Pairing a minibinder with the strand edge of an ABM domain

An exposed β-strand offers backbone hydrogen bonds that almost any other strand could satisfy. The chemical problem for a binder is to make that pairing specific, using side chains that suit the surrounding mix of nonpolar and charged groups. The target here was an ABM domain-containing protein from a Myxococcales bacterium, and the binder had 87 residues.

Target sequence: MSYGRITTVEFNSEQDAEQLKVHYRENAPATFPDAEMMISIQTGPTTAVAVSIYPTKESLDASNEARNALLEGYKASIKSVETIEGEVNLAFAR

Starting binder: DAEEEVEKVVEQMLNIALPLFKKGALSVDLILTMPNGNRFTLLIDKFRNSDGEVELDFTPEASSPELEKLFKALIEKHKKKLEKELN

A model of the two together, with the target as the first chain:
């Protein structure tokens, strides 16, 4: 059963947001190879939302070490992080 | 058929991205791994040019040179339509 994670991040500045955006763009495919879908949205100058979908809860859980290391490496740039996880009941794109 | 797969991926990615940009997103990045293992990455930045018009900067990549060539061509074909919808 597919399992998803939604991460909402506020940054201390626009420059902080830009720095993580660039790093994530360059590294996320290699860092999170088991993800079936990843969507990262810059919702404002200092805000972002990332959505990731994994084939199983186990594969999502296995990604947490790399994810936590990423967030820890950018903790000086991050004002707040909210994370929710859950089973994906519907994934559809027209 | 590779062309059909790429066309469907482009349609799906742009259908996700366009409403987000209309609601104020500054960038939308999408990575999709298909069941057959083919992978598509589309990075989209929104900015305003010197005339104040919205433009989109697309960075398309795919897991093989054949897929990437098709993907880039289809994204370029849709660029002006999407920019028009944001202006």
């Amino acid at each position: 059963m597919s399992y998803g994670r939604i991460t909402t991040v506020e940054f201390n500045s626009e420059q902080d947001a830009e720095q993580l955006k660039v790093h994530y763009r360059e590294n996320a495919p290699a860092t999170f190879p088991d993800a079936e879908m990843m969507i990262s949205i810059q919702t404002g100058p200092t805000t972002a939302v990332a959505v990731s979908i994994y084939p199983t809860k186990e594969s999502l859980d296995a990604s947490n070490e790399a994810r936590n290391a990423l967030l820890e490496g950018y903790k000086a740039s991050i004002k707040s992080v909210e994370t929710i996880e859950g089973e994906v009941n519907l994934a559809f794109a027209r | 058929d590779a062309e059909e797969e790429v066309e469907k991926v482009v349609e799906q990615m742009l259908n996700i991205a366009l409403p987000l940009f209309k609601k104020g997103a500054l960038s939308v990045d999408l990575i999709l791994t298909m069941p057959n293992g083919n992978r598509f990455t589309l990075l989209i930045d929104k900015f305003r040019n010197s005339d104040g018009e919205v433009e989109l900067d697309f960075t398309p990549e795919a897991s093989s040179p054949e897929l990437e060539k098709l993907f880039k061509a289809l994204i370029e074909k849709h660029k002006k339509k999407l920019e028009k919808e944001l202006n």

All structures and effects on binding were computed, and none was measured. At the start, the binder's first strand paired with the target strand from E36 to Q42. Its second strand faced the target helix bearing K21 and R25, and its first helix reached the target's C-terminus. Each candidate was made from, and compared with, the best design so far, called the parent sequence. Swaps always refer to the binder.

1. L26Y/D45T was predicted to diminish binding sharply. In the parent sequence, first-strand L26 paired with target Q42 and lay against Q42, G44 and P45, while second-strand D45 formed salt bridges with target K21 and R25. The candidate could not be placed reliably. Either the lost charge or the bulkier ring could have been responsible.

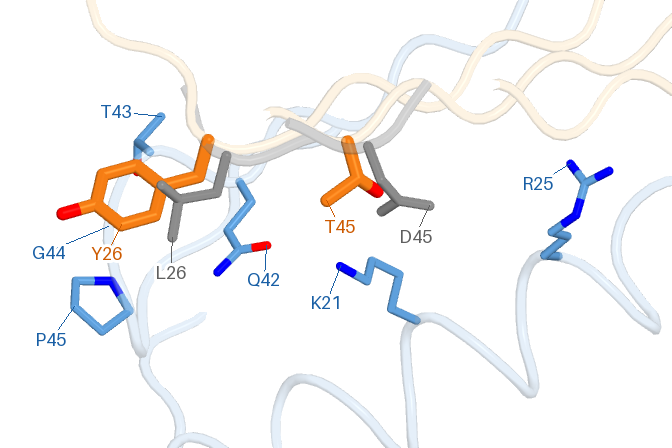
Close-up of L26Y/D45T with target K21, R25, Q42, G44 and P45, showing old side chains in gray, new ones in orange and target residues in blue. The close-ups each come from a single predicted structure, whose polar contacts are dashed; the discussion ignores those that don't recur across predictions.

2. I16Q ranked far lower. In the first helix, isoleucine had grazed target I39 and A93, and glutamine grazed F92 and A93 instead. Such light contacts hardly explained the loss, though a polar amide may have been ill suited to a nonpolar seam between helix and sheet.

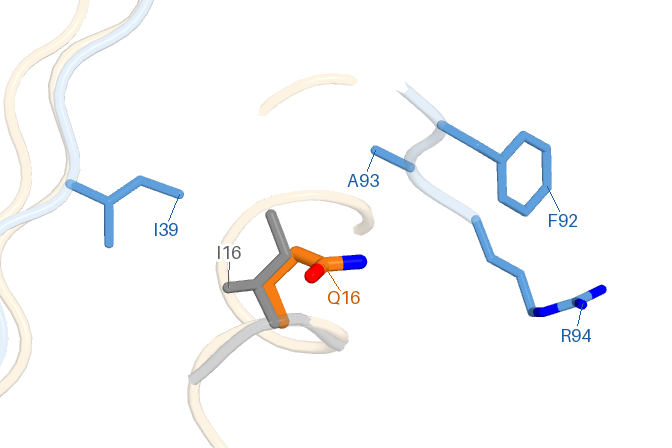
Close-up of I16Q with target I39, F92, A93 and R94.

3. Q12M/V28Q came out far behind in the prediction. Helix position 12 rested on target A93 with either side chain. On the first strand, V28 had only brushed target S40 and I41, whereas glutamine pressed against I41. Placing an amide against hydrocarbon may have been costly, but the swaps were not separated.

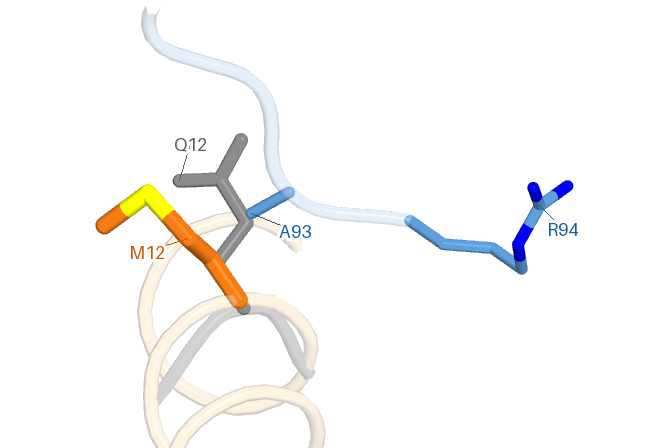
Close-up of Q12M with target A93 and R94.

4. T41I was predicted to boost binding. On the second strand, threonine had made no lasting contact, while isoleucine reached target P29. Covering the proline ring with a nonpolar side chain apparently outweighed the loss of packing between binder T33 and target E36. This candidate became the parent sequence.

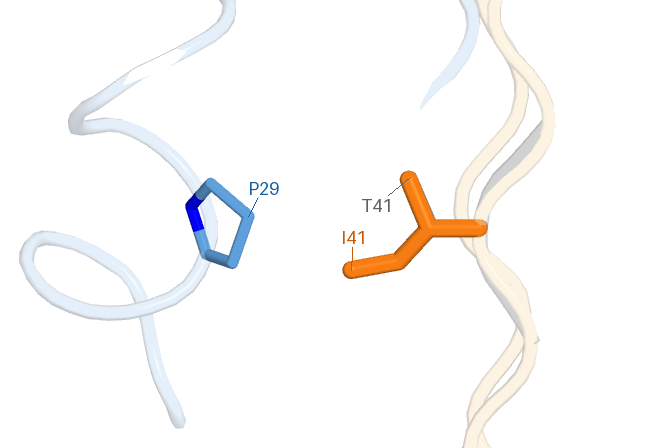
Close-up of T41I with target P29.

5. L20M/L26F ranked lower. Helix position 20 still leaned on target I41, and F26 kept leucine's contacts with target Q42, G44 and P45. Next door, however, binder S27 lost its side-chain hydrogen bond to target Q42. The new shapes may have nudged this end of the strand, although neither swap could be blamed individually.

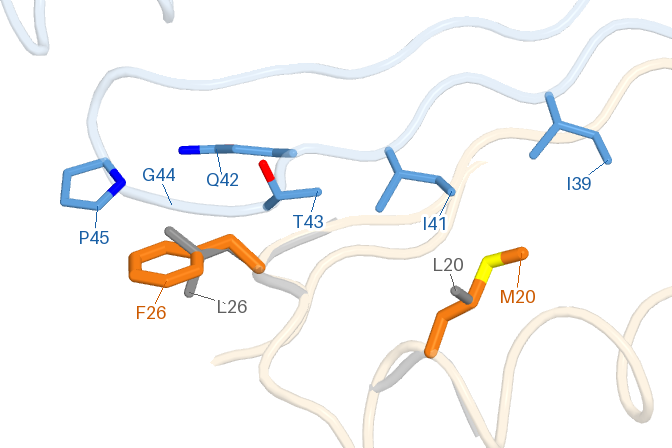
Close-up of L20M/L26F with target I39, I41, Q42, G44 and P45.

6. E11R/L20F/A25L/T33M was predicted to be strongly deleterious. In the parent sequence, helix residues E11 and L20 had respectively skimmed target R94 and rested on target I41. Loop residue A25 had grazed target I41 and Q42, and strand residue T33 had paired with target E36. No dependable complex emerged, so crowding and charge repulsion remained only possible causes.

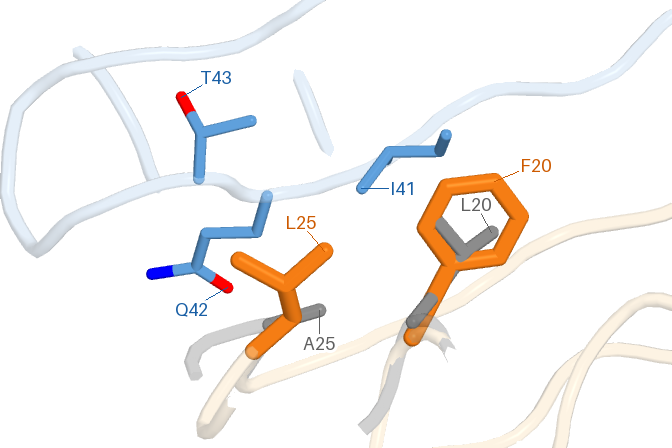
Close-up of L20F/A25L with target I41, Q42 and T43.

7. I44F fell far behind in the prediction. This second-strand residue had only brushed target R25, and with phenylalanine its backbone formed a hydrogen bond to that arginine. The contacts did not explain the loss. The large ring may have disturbed the binder's own packing.

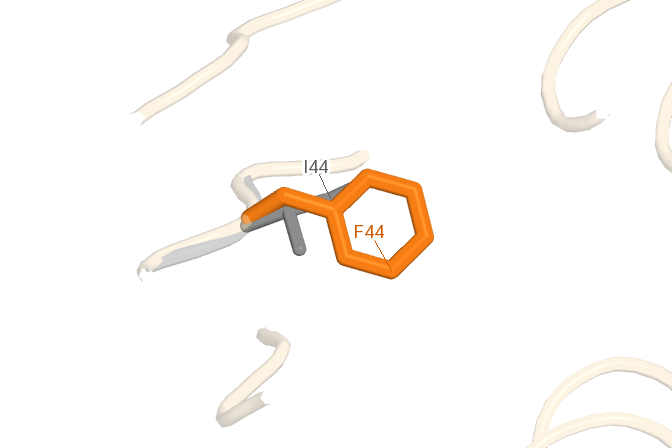
Close-up of I44F, with no target residue near enough to be drawn.

8. E11M/L20Q/L43R/I44L was predicted to be neutral and was not kept. Positions 11 and 44 still skimmed target R94 and R25, respectively. Q20 preserved the contact with target I41, which binder V28 now joined. On the second strand, R43 lay along target R25 as leucine had, adding a hydrogen bond to its backbone but bringing like charges together. Gains and costs may have cancelled.

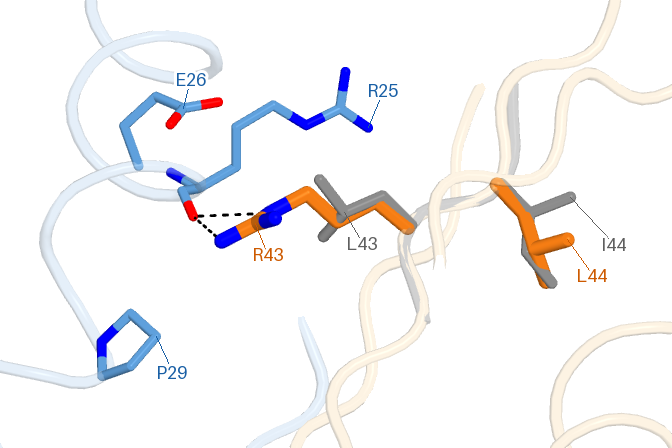
Close-up of L43R/I44L with target R25, E26 and P29.

9. I31V/T33N came out ahead in the prediction. Both swaps lay on the first strand. The smaller V31 gave up target P29 but retained backbone pairing and packing with M38. N33 kept the pairing with target E36, settled against that residue and added a hydrogen bond to the backbone of target A35. The amide plausibly fastened the strand's end, though its share of the gain was not isolated. Both swaps entered the parent sequence.

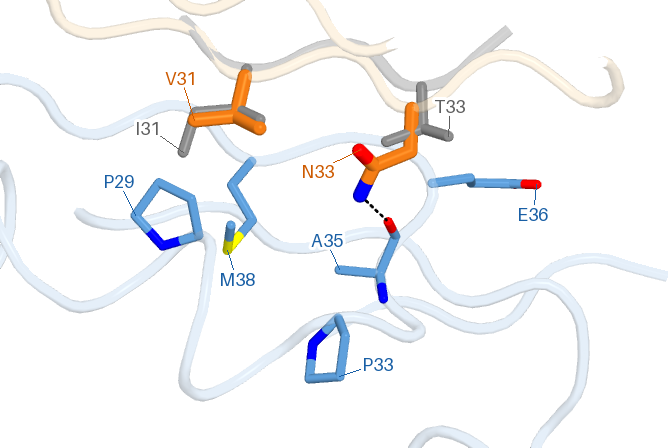
Close-up of I31V/T33N with target P29, P33, A35, E36 and M38.

10. N33D was predicted to cause a large drop in binding. Aspartate kept the contacts with target E36 but lost the hydrogen bond to target A35. Unlike asparagine, its side chain cannot donate to a backbone carbonyl, and its charge may have repelled E36. Elsewhere, binder I16, S27 and L32 lost contacts while Q12 and L30 gained some, suggesting a wider shift.

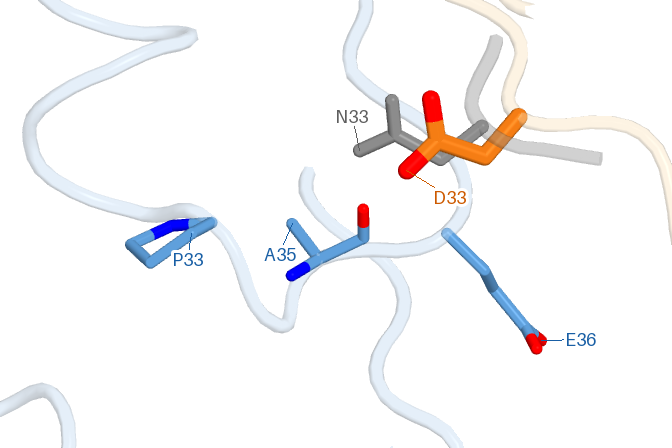
Close-up of N33D with target P33, A35 and E36.

11. E11N/L30V/L43F/E76A ranked higher. F43 took over leucine's place against target R25, where an aromatic face could suit the arginine. First-strand position 30 still only brushed target M38 and I39. Position 11 lost its light touch on target R94, and position 76, in the second helix, stayed clear of the interface. Binder N33 gained a hydrogen bond to the backbone of target P33, while binder I16 left target A93. No swap could be credited alone, and all four were carried forward.

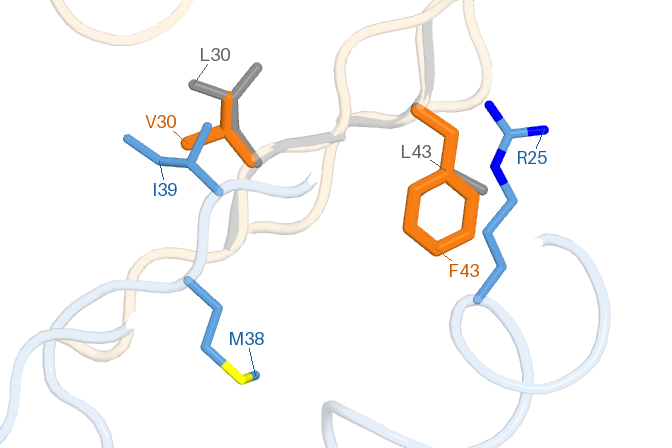
Close-up of L30V/L43F with target R25, M38 and I39.

12. V30Q left predicted binding essentially unchanged. Glutamine made fuller contact with target I39 than valine had, but binder N33 lost its bond to target P33. The effects may have offset each other, and the parent sequence retained valine.

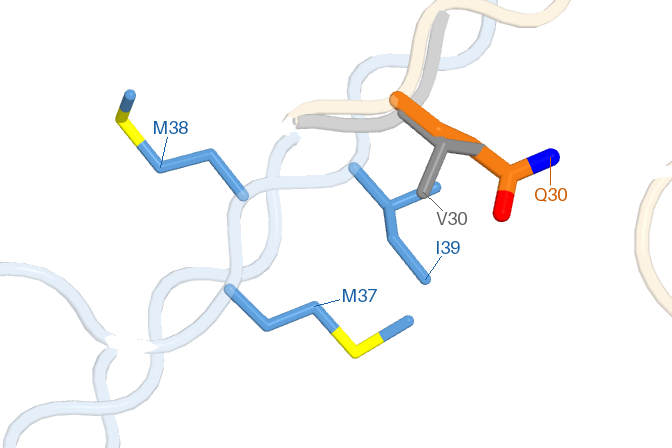
Close-up of V30Q with target M37, M38 and I39.

13. I41N was predicted to diminish binding greatly. Where isoleucine had covered target P29, asparagine only grazed P29 and R25. Binder D29 and D45 both lost their salt bridges to target R25, and new packing by binder V30, V31 and F43 did not compensate. Together with T41I, this suggested that position 41 needed a nonpolar side chain.

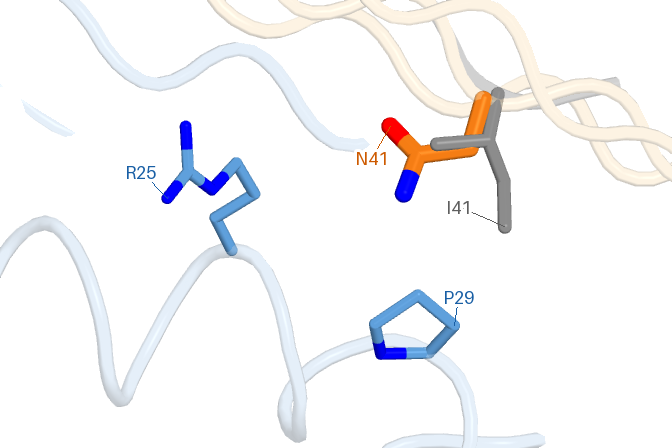
Close-up of I41N with target R25 and P29.

14. A25S/V31I/N33M/F43R came out behind in the prediction. In the loop, S25 added only a faint contact with target T43, and I31 regained target P29. M33 stayed against target E36 but could not reproduce the hydrogen bonds to P33 and A35. R43 again bonded to the backbone of target R25, close to its positive charge. Losing the amide or the aromatic ring was a plausible but unisolated cause.

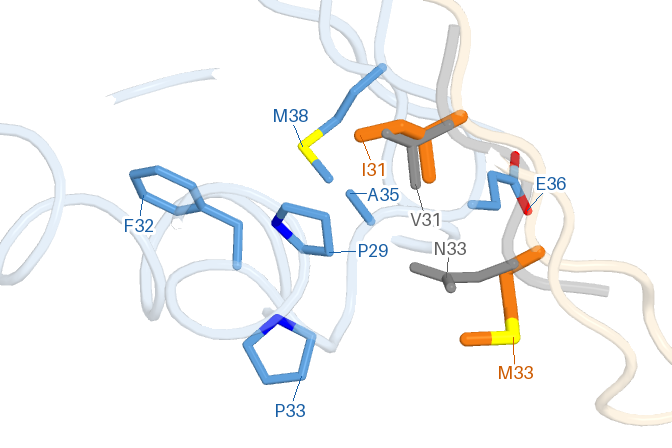
Close-up of V31I/N33M with target P29, P33, A35, E36 and M38.

15. N15E ranked level with the parent sequence and was not adopted. This first-helix position traded a hydrogen bond to the backbone of target R94 for packing against A93 and R94. No salt bridge appeared, and the two arrangements seemed about equally useful.

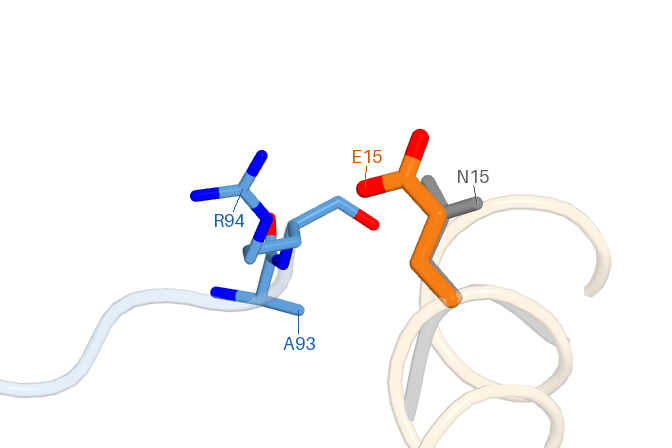
Close-up of N15E with target A93 and R94.

16. A2V/Q12M/S50E/K77E was predicted to be neutral, so the parent sequence stayed. Helix positions 2 and 77 and loop position 50 remained out of contact. M12 touched target M37 as well as A93, without evident benefit. Its tolerance here hinted that V28Q had been the costly swap in candidate 3, although the background differed.

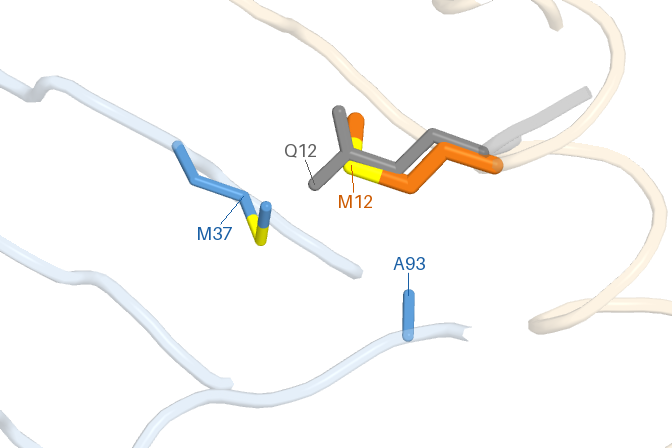
Close-up of Q12M with target M37 and A93.

17. I16Q/N33I ranked much lower. I16 had by now settled against target I39, whereas glutamine merely skimmed target R94. I33 kept only the backbone pairing with target E36, losing the bonds to P33 and A35. Binder L32 also left target M37, though binder D29 gained contact with target S40. Both swaps echoed earlier losses, so both may have contributed.

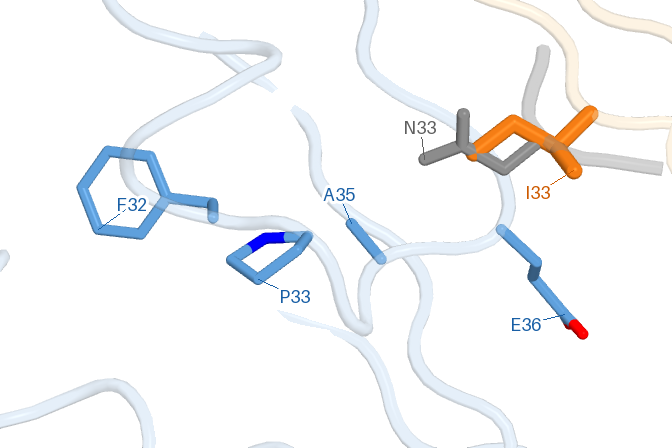
Close-up of N33I with target F32, P33, A35 and E36.

18. Q12N/I16L/L20R/V31I was predicted to be highly deleterious. The three original helix residues had rested on target A93, I39 and I41, respectively, and V31 on target M38. The candidate had no trustworthy placement. A charge beside target I41 or a reshaped position 16 might have been at fault, but the cause was unresolved.

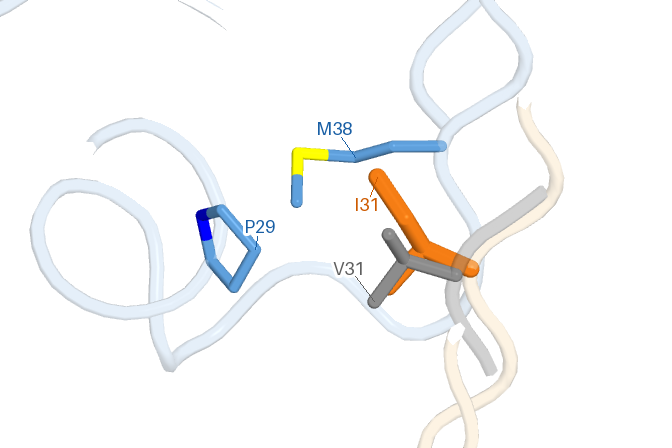
Close-up of V31I, with the variant laid onto the parent sequence's pose, beside target P29 and M38.

19. Q12N/L32V made no appreciable difference in the prediction and was not kept. N12 still reached target A93. On the first strand, valine only brushed target E36 and M37, whereas leucine had lain firmly against M37. That packing therefore seemed dispensable in this combination.

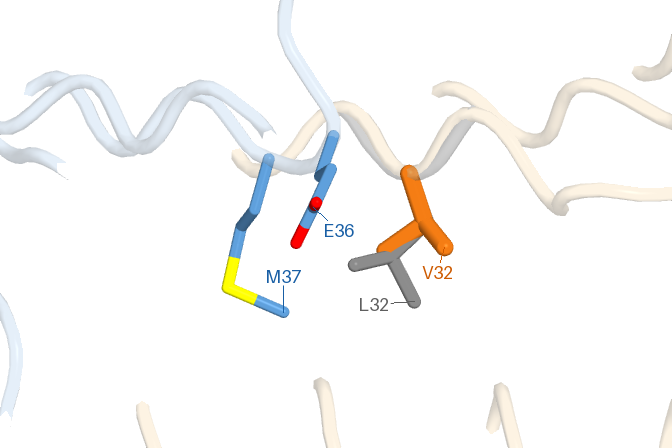
Close-up of L32V with target E36 and M37.

The best design overall was candidate 11, which carried E11N/L30V/I31V/T33N/T41I/L43F/E76A relative to the start. It ranked far higher than the starting binder, and its interface was predicted with confidence.

Final binder: DAEEEVEKVVNQMLNIALPLFKKGALSVDVVLNMPNGNRFILFIDKFRNSDGEVELDFTPEASSPELEKLFKALIAKHKKKLEKELN

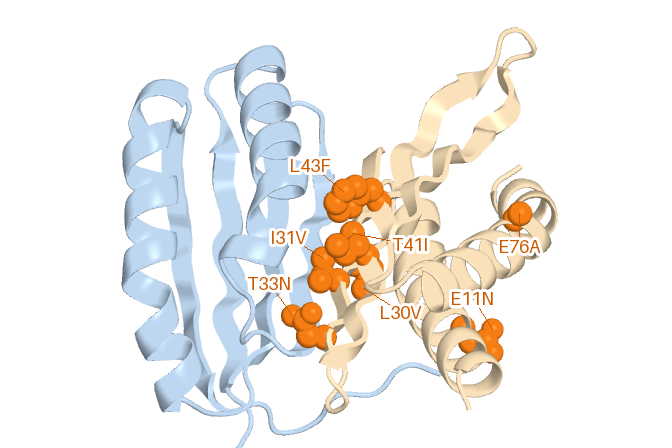
The whole final complex, with the target in pale blue, the binder in pale orange and side chains that differ from the start as orange spheres.

The predictions favored a binder strand paired to target E36, M38, S40 and Q42 through binder positions 33, 31, 29, 27 and 26. At one end they favored asparagine at 33, whose neutral amide bonded to the target loop backbone. At the other, L26 and S27 were retained around target Q42. Toward the target helix, they favored nonpolar isoleucine at 41 over target P29. The best design also surrounded target R25 with acidic D29 and D45 and aromatic F43, although these were never tested singly. Binder I16 and L20 covered target I39 and I41, with isoleucine clearly preferred to glutamine at 16.

Positions 12, 15, 30 and 32 tolerated some variation. The clearest swaps to avoid were glutamine at 16, aspartate at 33, asparagine at 41 and phenylalanine at 44. Aromatic rings at 20 or 26, arginine at 20, glutamine at 28, nonpolar residues at 33 and removal of the charge at 45 appeared only in lower-ranked combinations, so the predictions argued against them less directly.